User: The target is a nonstructural protein from Microvirus.

Target sequence: MNIYALKDEQASCWLPGTFMAPNDDTAMRSVSELALQQPNIPPFKYPDVFRIYKVGTFDEMHGFDFEQPLFVGTVEAVLDMALRRRKEYRAHFLETIQNANDADKEQKK

Starting nanobody, numbered sequentially along the chain: DVQLQASGGGSVQAGGSLRLSCVASQNIDRNFAPGWYRQVPGSQRERVALIFRGYTTYAGSVEGRFTISRDNAKNSIYLQMNNLKPEDSAVYYCRAVGPNDYWGQGTQVTVSS

Modelled complex:
């Protein structure tokens, strides 16, 4: 498990608390899901100044291992990517249904 | 430090095209979000386009007309601007946003009617 934290780069301070995810993609998804639930907390009011860092790892044998922070992305970029993925998924889903309907008509010939 | 050099601005008539280029002094990490911004005097900079992890995002006013791309082999970021309008006239800046913000020098785009 990786350990992640948010930093306000304008104030040069860390937001209290960490969260865990198995990889960066899952961590970014967790941030975007939290934005839907709590849009008025500082990372989502000022998404261009908050950044996501991997700050360590955890496993059951070695415990917590905090490391030099590794940049993952800005909150702004992560939210934009999540929105774009949703638009592409919706477009692909509608296209898939249309293709299935066309195939049904062809088979009924 | 990453240094960004923007170029490709100029004057064009409405309906025309321009291609902006931004060359980085070194490779831009995949976690950085390279993008293009523009500013009209007296206004705030607005985001025009962004790439993050292969996903592109555009301002609504330019979607369908502008295309952002990157070439990692050339350390370059491009903005292809088609069907230009007078309201697209601005100074255009490239940016690579990571732990730090890196900004290029502006390049002027002027679209005449």
């Amino acid at each position: 498990m990786n350990i992640y934290a948010l930093k306000d780069e304008q104030a040069s301070c860390w937001l209290p608390g960490t969260f865990m995810a198995p990889n960066d993609d899952t961590a970014m998804r967790s941030v975007s899901e939290l934005a839907l639930q709590q849009p008025n907390i500082p990372p989502f009011k000022y998404p261009d100044v908050f950044r996501i860092y991997k700050v360590g790892t955890f496993d059951e044998m070695h415990g917590f291992d905090f490391e030099q922070p590794l940049f993952v992305g800005t909150v702004e970029a992560v939210l934009d990517m999540a929105l774009r993925r949703r638009k592409e998924y919706r477009a692909h889903f509608l296209e898939t249904i249309q293709n299935a309907n066309d195939a049904d008509k062809e088979q009924k010939k | 430090d990453v240094q960004l050099q923007a170029s490709g601005g100029g004057s064009v008539q409405a309906g025309g095209s321009l291609r902006l280029s931004c060359v980085a002094s070194q490779n831009i990490d995949r976690n950085f979000a390279p993008g293009w911004y523009r500013q009209v005097p007296g206004s705030q900079r607005e985001r025009v386009a962004l790439i993050f992890r292969g996903y592109t995002t555009y301002a609504g006013s330019v979607e369908g007309r502008f295309t952002i791309s990157r070439d990692n082999a050339k350390n370059s970021i491009y903005l292809q601007m088609n069907n230009l309008k007078p309201e697209d006239s601005a100074v255009y800046y490239c940016r690579a946003v990571g732990p730090n913000d890196y900004w290029g020098q502006g390049t002027q785009v002027t679209v005449s009617s």

Reply: All structures and outcomes here are computed, with effects on binding inferred from models of the complex rather than measured.

User: With the starting nanobody as the baseline, what do F32L in CDR1 and G98E in CDR3 do?

Reply: They bring a large predicted loss. In the baseline, F32 rests against the target's F71, and the backbone of G98 hydrogen-bonds to the target's R51. The variant cannot be placed reliably, so either the missing ring or the added acidic side chain could be responsible.

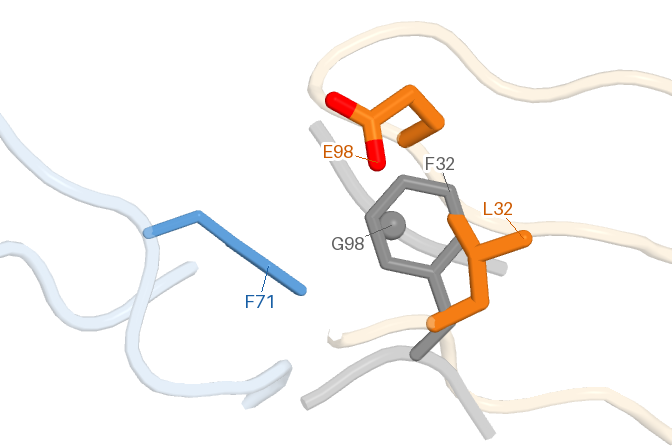
G98E and F32L near the target's F71, with old side chains gray, new ones orange and target residues blue. Throughout, dashed lines are the polar contacts of just the one model drawn; the text counts only contacts that most of the models share.

User: What about R53M in CDR2 with N100I in CDR3?

Reply: This variant ranks far worse and finds no dependable binding position. The binder's R53 forms salt bridges with the target's D24 and D25 and lies against M28 and M81, whereas N100 only grazes the target's R51. Methionine cannot replace the charge, a plausible cause, though N100I may contribute.

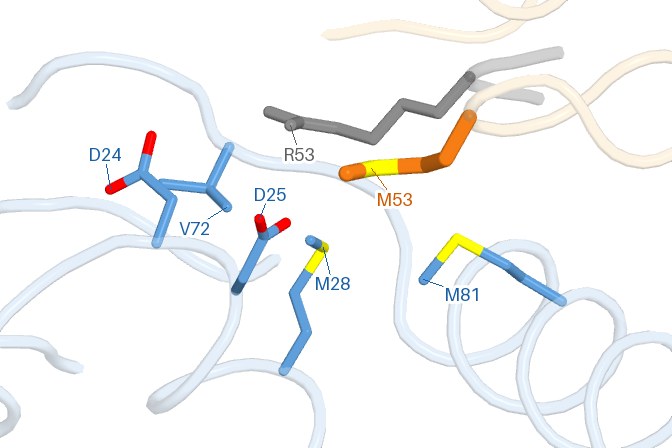
R53M, overlaid on the earlier design's pose, with the target's D24, D25, M28, V72 and M81.

User: And serines at two CDR3 positions, G98S and P99S?

Reply: The nanobody is less likely to bind, by the model. S98 keeps the backbone hydrogen bond to the target's R51 and adds contact with F71. Position 99 gives up proline's contacts with both of those residues and touches the target's Y53 instead. Proline may hold the loop in a useful shape, but the two effects are not separated.

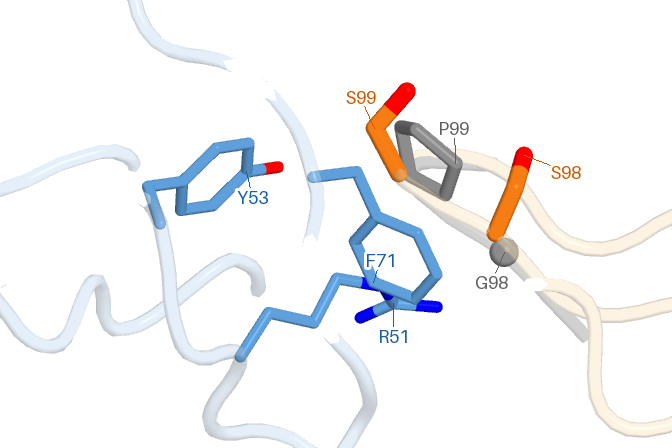
P99S and G98S beside the target's R51, Y53 and F71.

User: How does G98W fare alone?

Reply: It ranks worse. The hydrogen bond to the target's R51 disappears, and tryptophan finds no lasting partner. New contacts elsewhere, including a salt bridge from the binder's R95 to the target's E76, do not compensate. The bulky ring may disturb the loop.

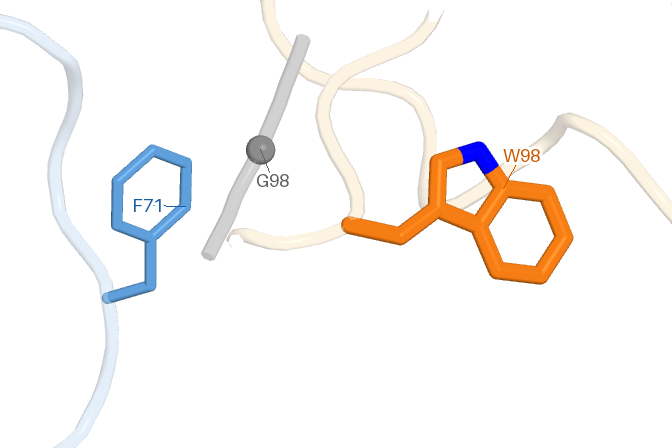
G98W near the target's F71.

User: What about G98E by itself?

Reply: That is a predicted loss too. Glutamate loses the bond to the target's R51 and only brushes F71. The binder's Y37 and R95 reach the target's E76, and its R53 trades a salt bridge with D25 for a hydrogen bond to the V72 backbone. The binder's N31 stops packing against F71 and V72. The loss is smaller than with F32L included, suggesting that leucine does additional harm.

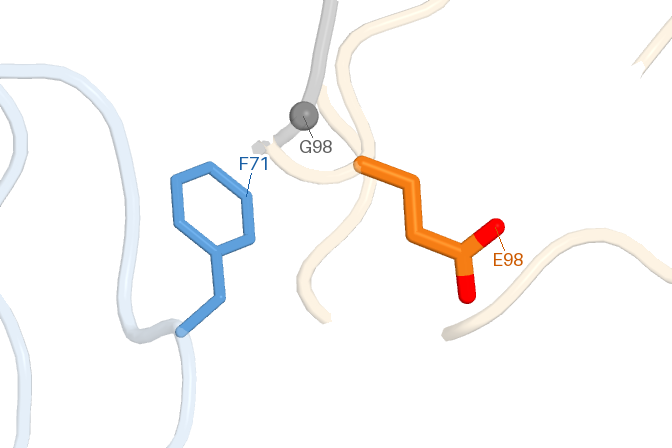
G98E near the target's F71.

User: What happens with Y55D in CDR2 plus G98S?

Reply: The pair ranks below the baseline. Y55 spreads across the target's M81, R84, R85 and E88 and hydrogen-bonds to R85. Aspartate keeps contact with M81 and makes salt bridges with both arginines, while S98 retains the bond to the target's R51. Charge pairing may be a poor exchange for a broad ring, although G98S could also explain the drop.

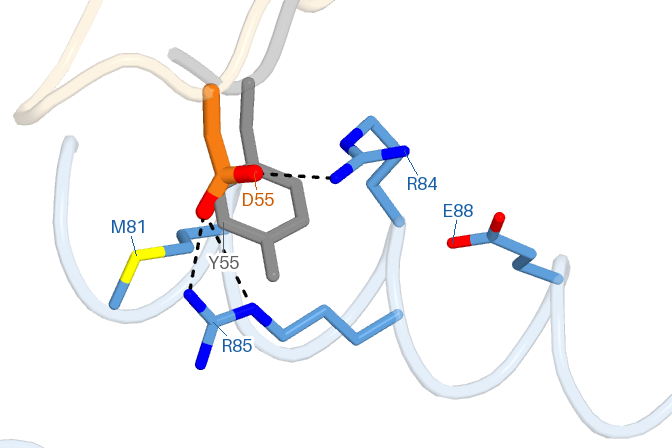
Y55D among the target's M81, R84, R85 and E88.

User: What does D29P in CDR1 do?

Reply: It gives a predicted gain and becomes the baseline. Neither residue has a steady contact with the target. The binder's R53 again trades the target's D25 for the V72 backbone, and N31 stops packing against F71 and V72. Those shifts also accompany G98E, so they do not explain the gain. Proline may stiffen CDR1 in a suitable shape.

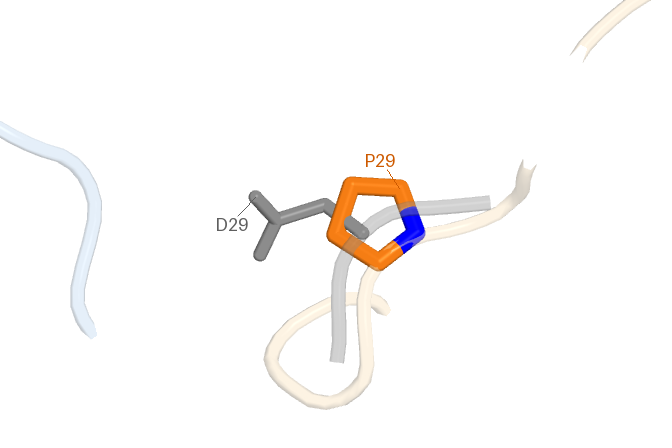
D29P, with no target residue close enough to be drawn.

User: With P29 in place, how do Y55F and P99S compare?

Reply: They make binding less likely, by the model. Phenylalanine still touches the target's M81 and R85, but loses contact with R84 and has no hydroxyl to bond to R85. S99 stays against the target's F71 but loses the backbone bond to R51, and the binder's V97 leaves the target's T74. Either mutation could carry the cost.

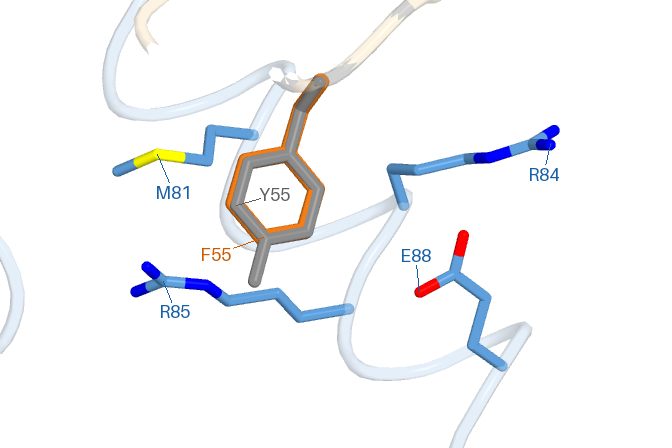
Y55F with the target's M81, R84, R85 and E88.

User: What about P29D together with T57R in CDR2?

Reply: The predicted loss is large. R57 keeps threonine's contact with the target's D80 and adds a salt bridge to it, yet the binder's F32 comes away from the target's F71. Undoing the helpful proline probably accounts for some of the loss. Arginine may also be too long here, or unwelcome near the target's R84.

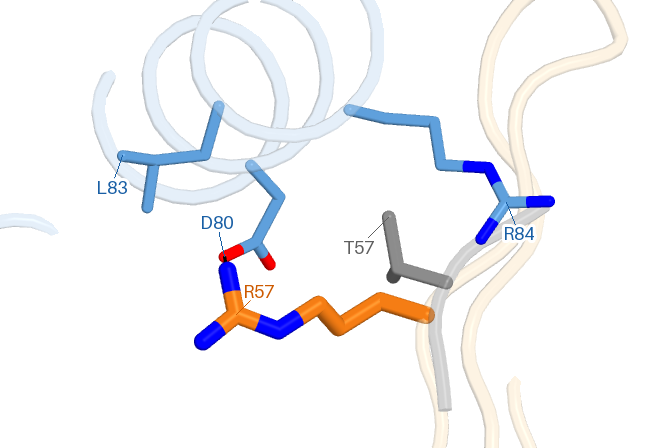
T57R beside the target's D80, L83 and R84.

User: And two leucines in CDR2, F52L and R53L?

Reply: They rank far worse, with no trustworthy model of the complex. The binder's F52 sits in a nonpolar patch formed by the target's M28, G73, A77, V78 and M81. Its neighbor R53 touches both methionines and bonds to the V72 backbone. Leucines keep nonpolar surface but offer neither a flat ring nor a side-chain hydrogen-bond donor, and either absence could matter.

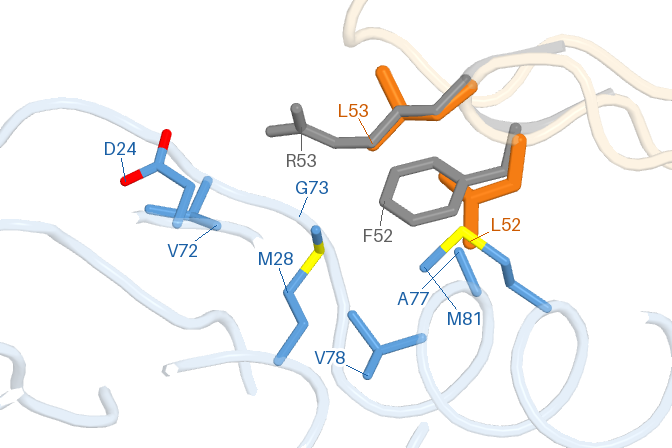
F52L and R53L, overlaid on the earlier design's pose, with target residues including M28, V72, A77 and M81.

User: How about F52A and R53P at the same positions?

Reply: Again there is a large predicted loss, and the placement is uncertain. Alanine would leave most of the patch around the target's A77 uncovered. Proline cannot supply arginine's bond to the target's V72 and may distort the CDR2 turn.

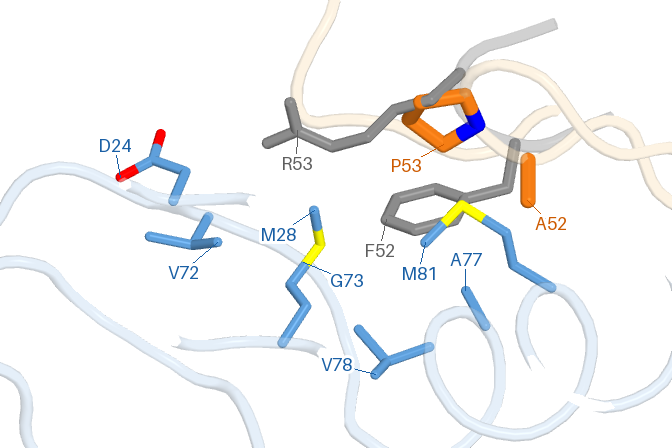
F52A and R53P, overlaid on the earlier design's pose, with target residues including M28, V72, A77 and M81.

User: What does a single methyl group, G98A, do?

Reply: It ranks worse. The backbone hydrogen bond to the target's R51 survives, so the contacts do not explain the result. Since small, bulky and acidic replacements all fall short, the loop may need a backbone shape that glycine adopts most easily.

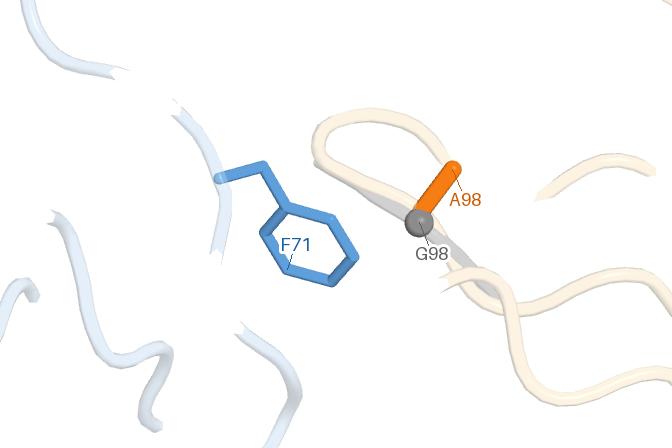
G98A near the target's F71.

User: What comes of F52N with G98F?

Reply: The variant is much less likely to bind, by the model, and has no reliable orientation. Asparagine would put a polar amide in the nonpolar patch around the target's M28 and V78. Phenylalanine replaces the glycine that bonds to the target's R51. Both look unfavorable, but their shares are unknown.

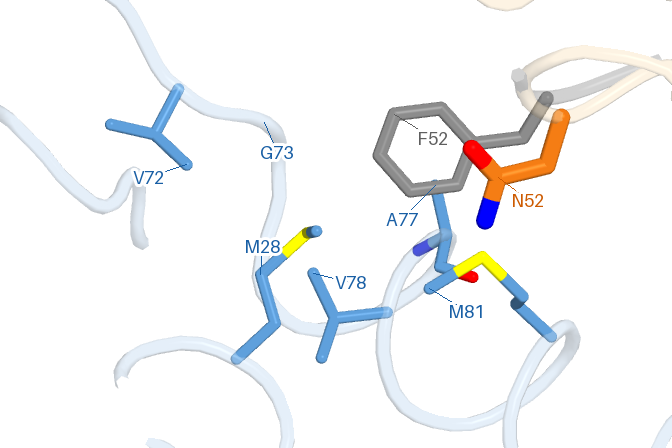
F52N, overlaid on the earlier design's pose, with the target's M28, V72, G73, A77, V78 and M81.

User: What about F32W and T57S?

Reply: Together they rank better, and both join P29 in the baseline. W32 meets the target's F71 as phenylalanine does, and S57 stays against the target's D80, while the binder's L50 loses contact with A77. With no new partners, the reason is unclear. A broader ring may cover F71 better, or a smaller side chain may fit more easily beside D80.

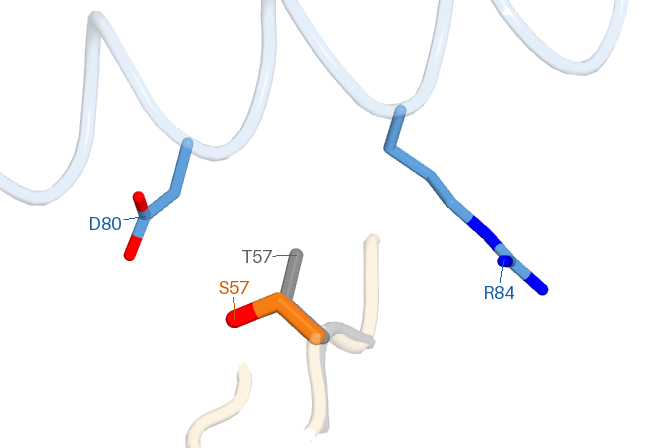
T57S beside the target's D80 and R84.

User: How does W32F combined with F52Y turn out?

Reply: It is a predicted loss. F32 still touches the target's F71. Y52 covers the same nonpolar patch as phenylalanine and adds a hydrogen bond to the target's V72 backbone. That bond may not repay the cost of burying a hydroxyl, or the smaller ring at position 32 may be responsible.

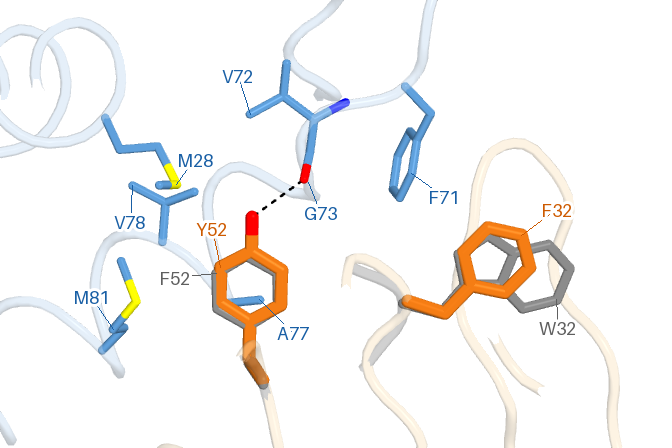
F52Y and W32F with target residues including M28, F71, V72, A77 and M81.

User: What do P34L in CDR1 and N100D do?

Reply: They make binding more likely, by the model, and both are carried forward. Position 34 has no steady target contact before or after, and D100, like asparagine, only grazes the target's R51. The binder's N31 gains packing on the target's F71 and L50 on D80, while the binder's R53 leaves M81 and P99 loses its bond to R51. Aspartate might benefit from the nearby positive charge, or leucine might support the loops, but neither is tested alone.

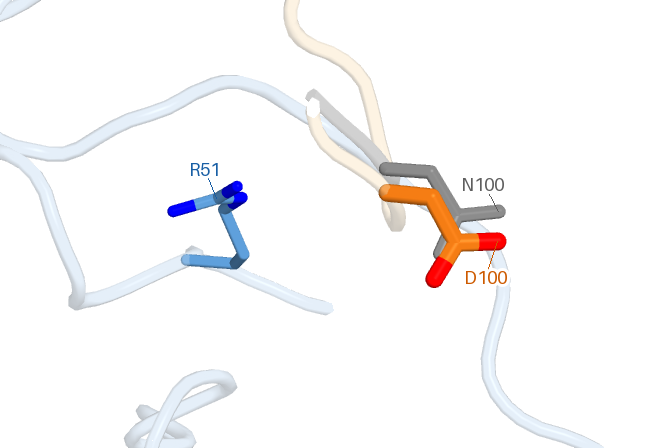
N100D near the target's R51.

User: On that baseline, what does P99L do?

Reply: It ranks far worse, and the complex can no longer be modelled with confidence. P99 lies against the target's F71. Leucine is also nonpolar, so the result suggests that proline's compact shape or backbone constraint is what matters.

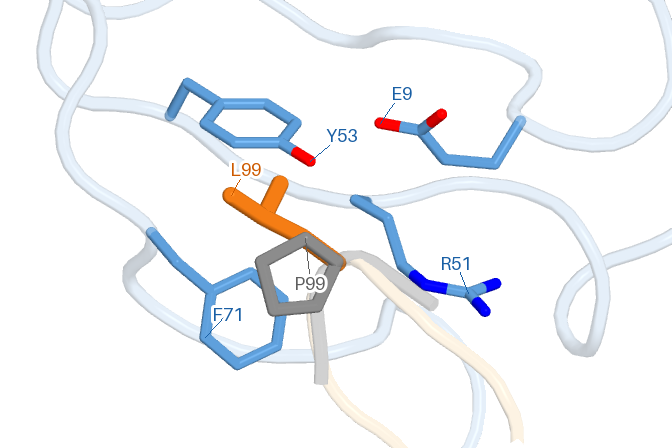
P99L, overlaid on the earlier design's pose, with the target's E9, R51, Y53 and F71.

User: And S57P with P99S?

Reply: The result is a large predicted loss. In this baseline S57 hydrogen-bonds to the target's D80, which proline can only rest against. S99 touches the target's Y53 as well as F71, but lacks proline's rigidity. Every variant containing P99S ranks worse, though always alongside another mutation.

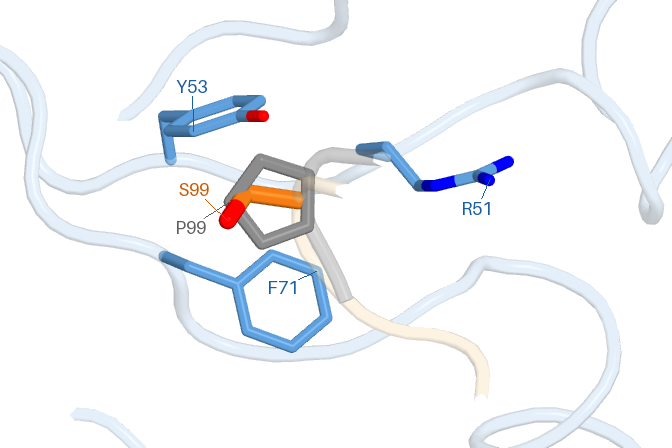
P99S beside the target's R51, Y53 and F71.

User: Which design ranks best overall, and what does this target want from a binder?

Reply: The best carries D29P, F32W, P34L, T57S and N100D. It ranks far better than the start and has a confidently predicted interface.

Final sequence: DVQLQASGGGSVQAGGSLRLSCVASQNIPRNWALGWYRQVPGSQRERVALIFRGYTSYAGSVEGRFTISRDNAKNSIYLQMNNLKPEDSAVYYCRAVGPDDYWGQGTQVTVSS

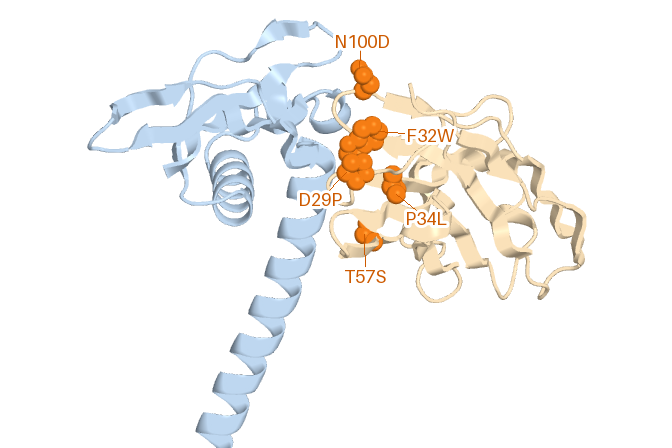
The final complex, with the target pale blue, the binder pale orange and side chains that differ from the start as orange spheres.

The predictions favor aromatic rings at three binder positions: F52 in the nonpolar patch around the target's M28, A77, V78 and M81, W32 against F71, and Y55 along D80, M81 and R84. Around them, the binder's R53 bonds to the target's V72 backbone, N31 to the F71 backbone and the small S57 to D80. The framework's R47 forms salt bridges with the target's E76 and D80, although it is never varied.

In CDR3, single mutations give the clearest support for keeping G98, which bonds to the target's R51, and P99, which rests on F71. Away from the contact surface, the predictions favor P29, and also L34 and D100 as a pair.

They argue against any tested side chain at position 98 and against replacing P99. Less directly, they discourage giving up the binder's F52, R53 or Y55, or placing leucine at 32 or arginine or proline at 57. An extra salt bridge or hydrogen bond is no assurance of a predicted gain here, since several variants add one and still rank worse.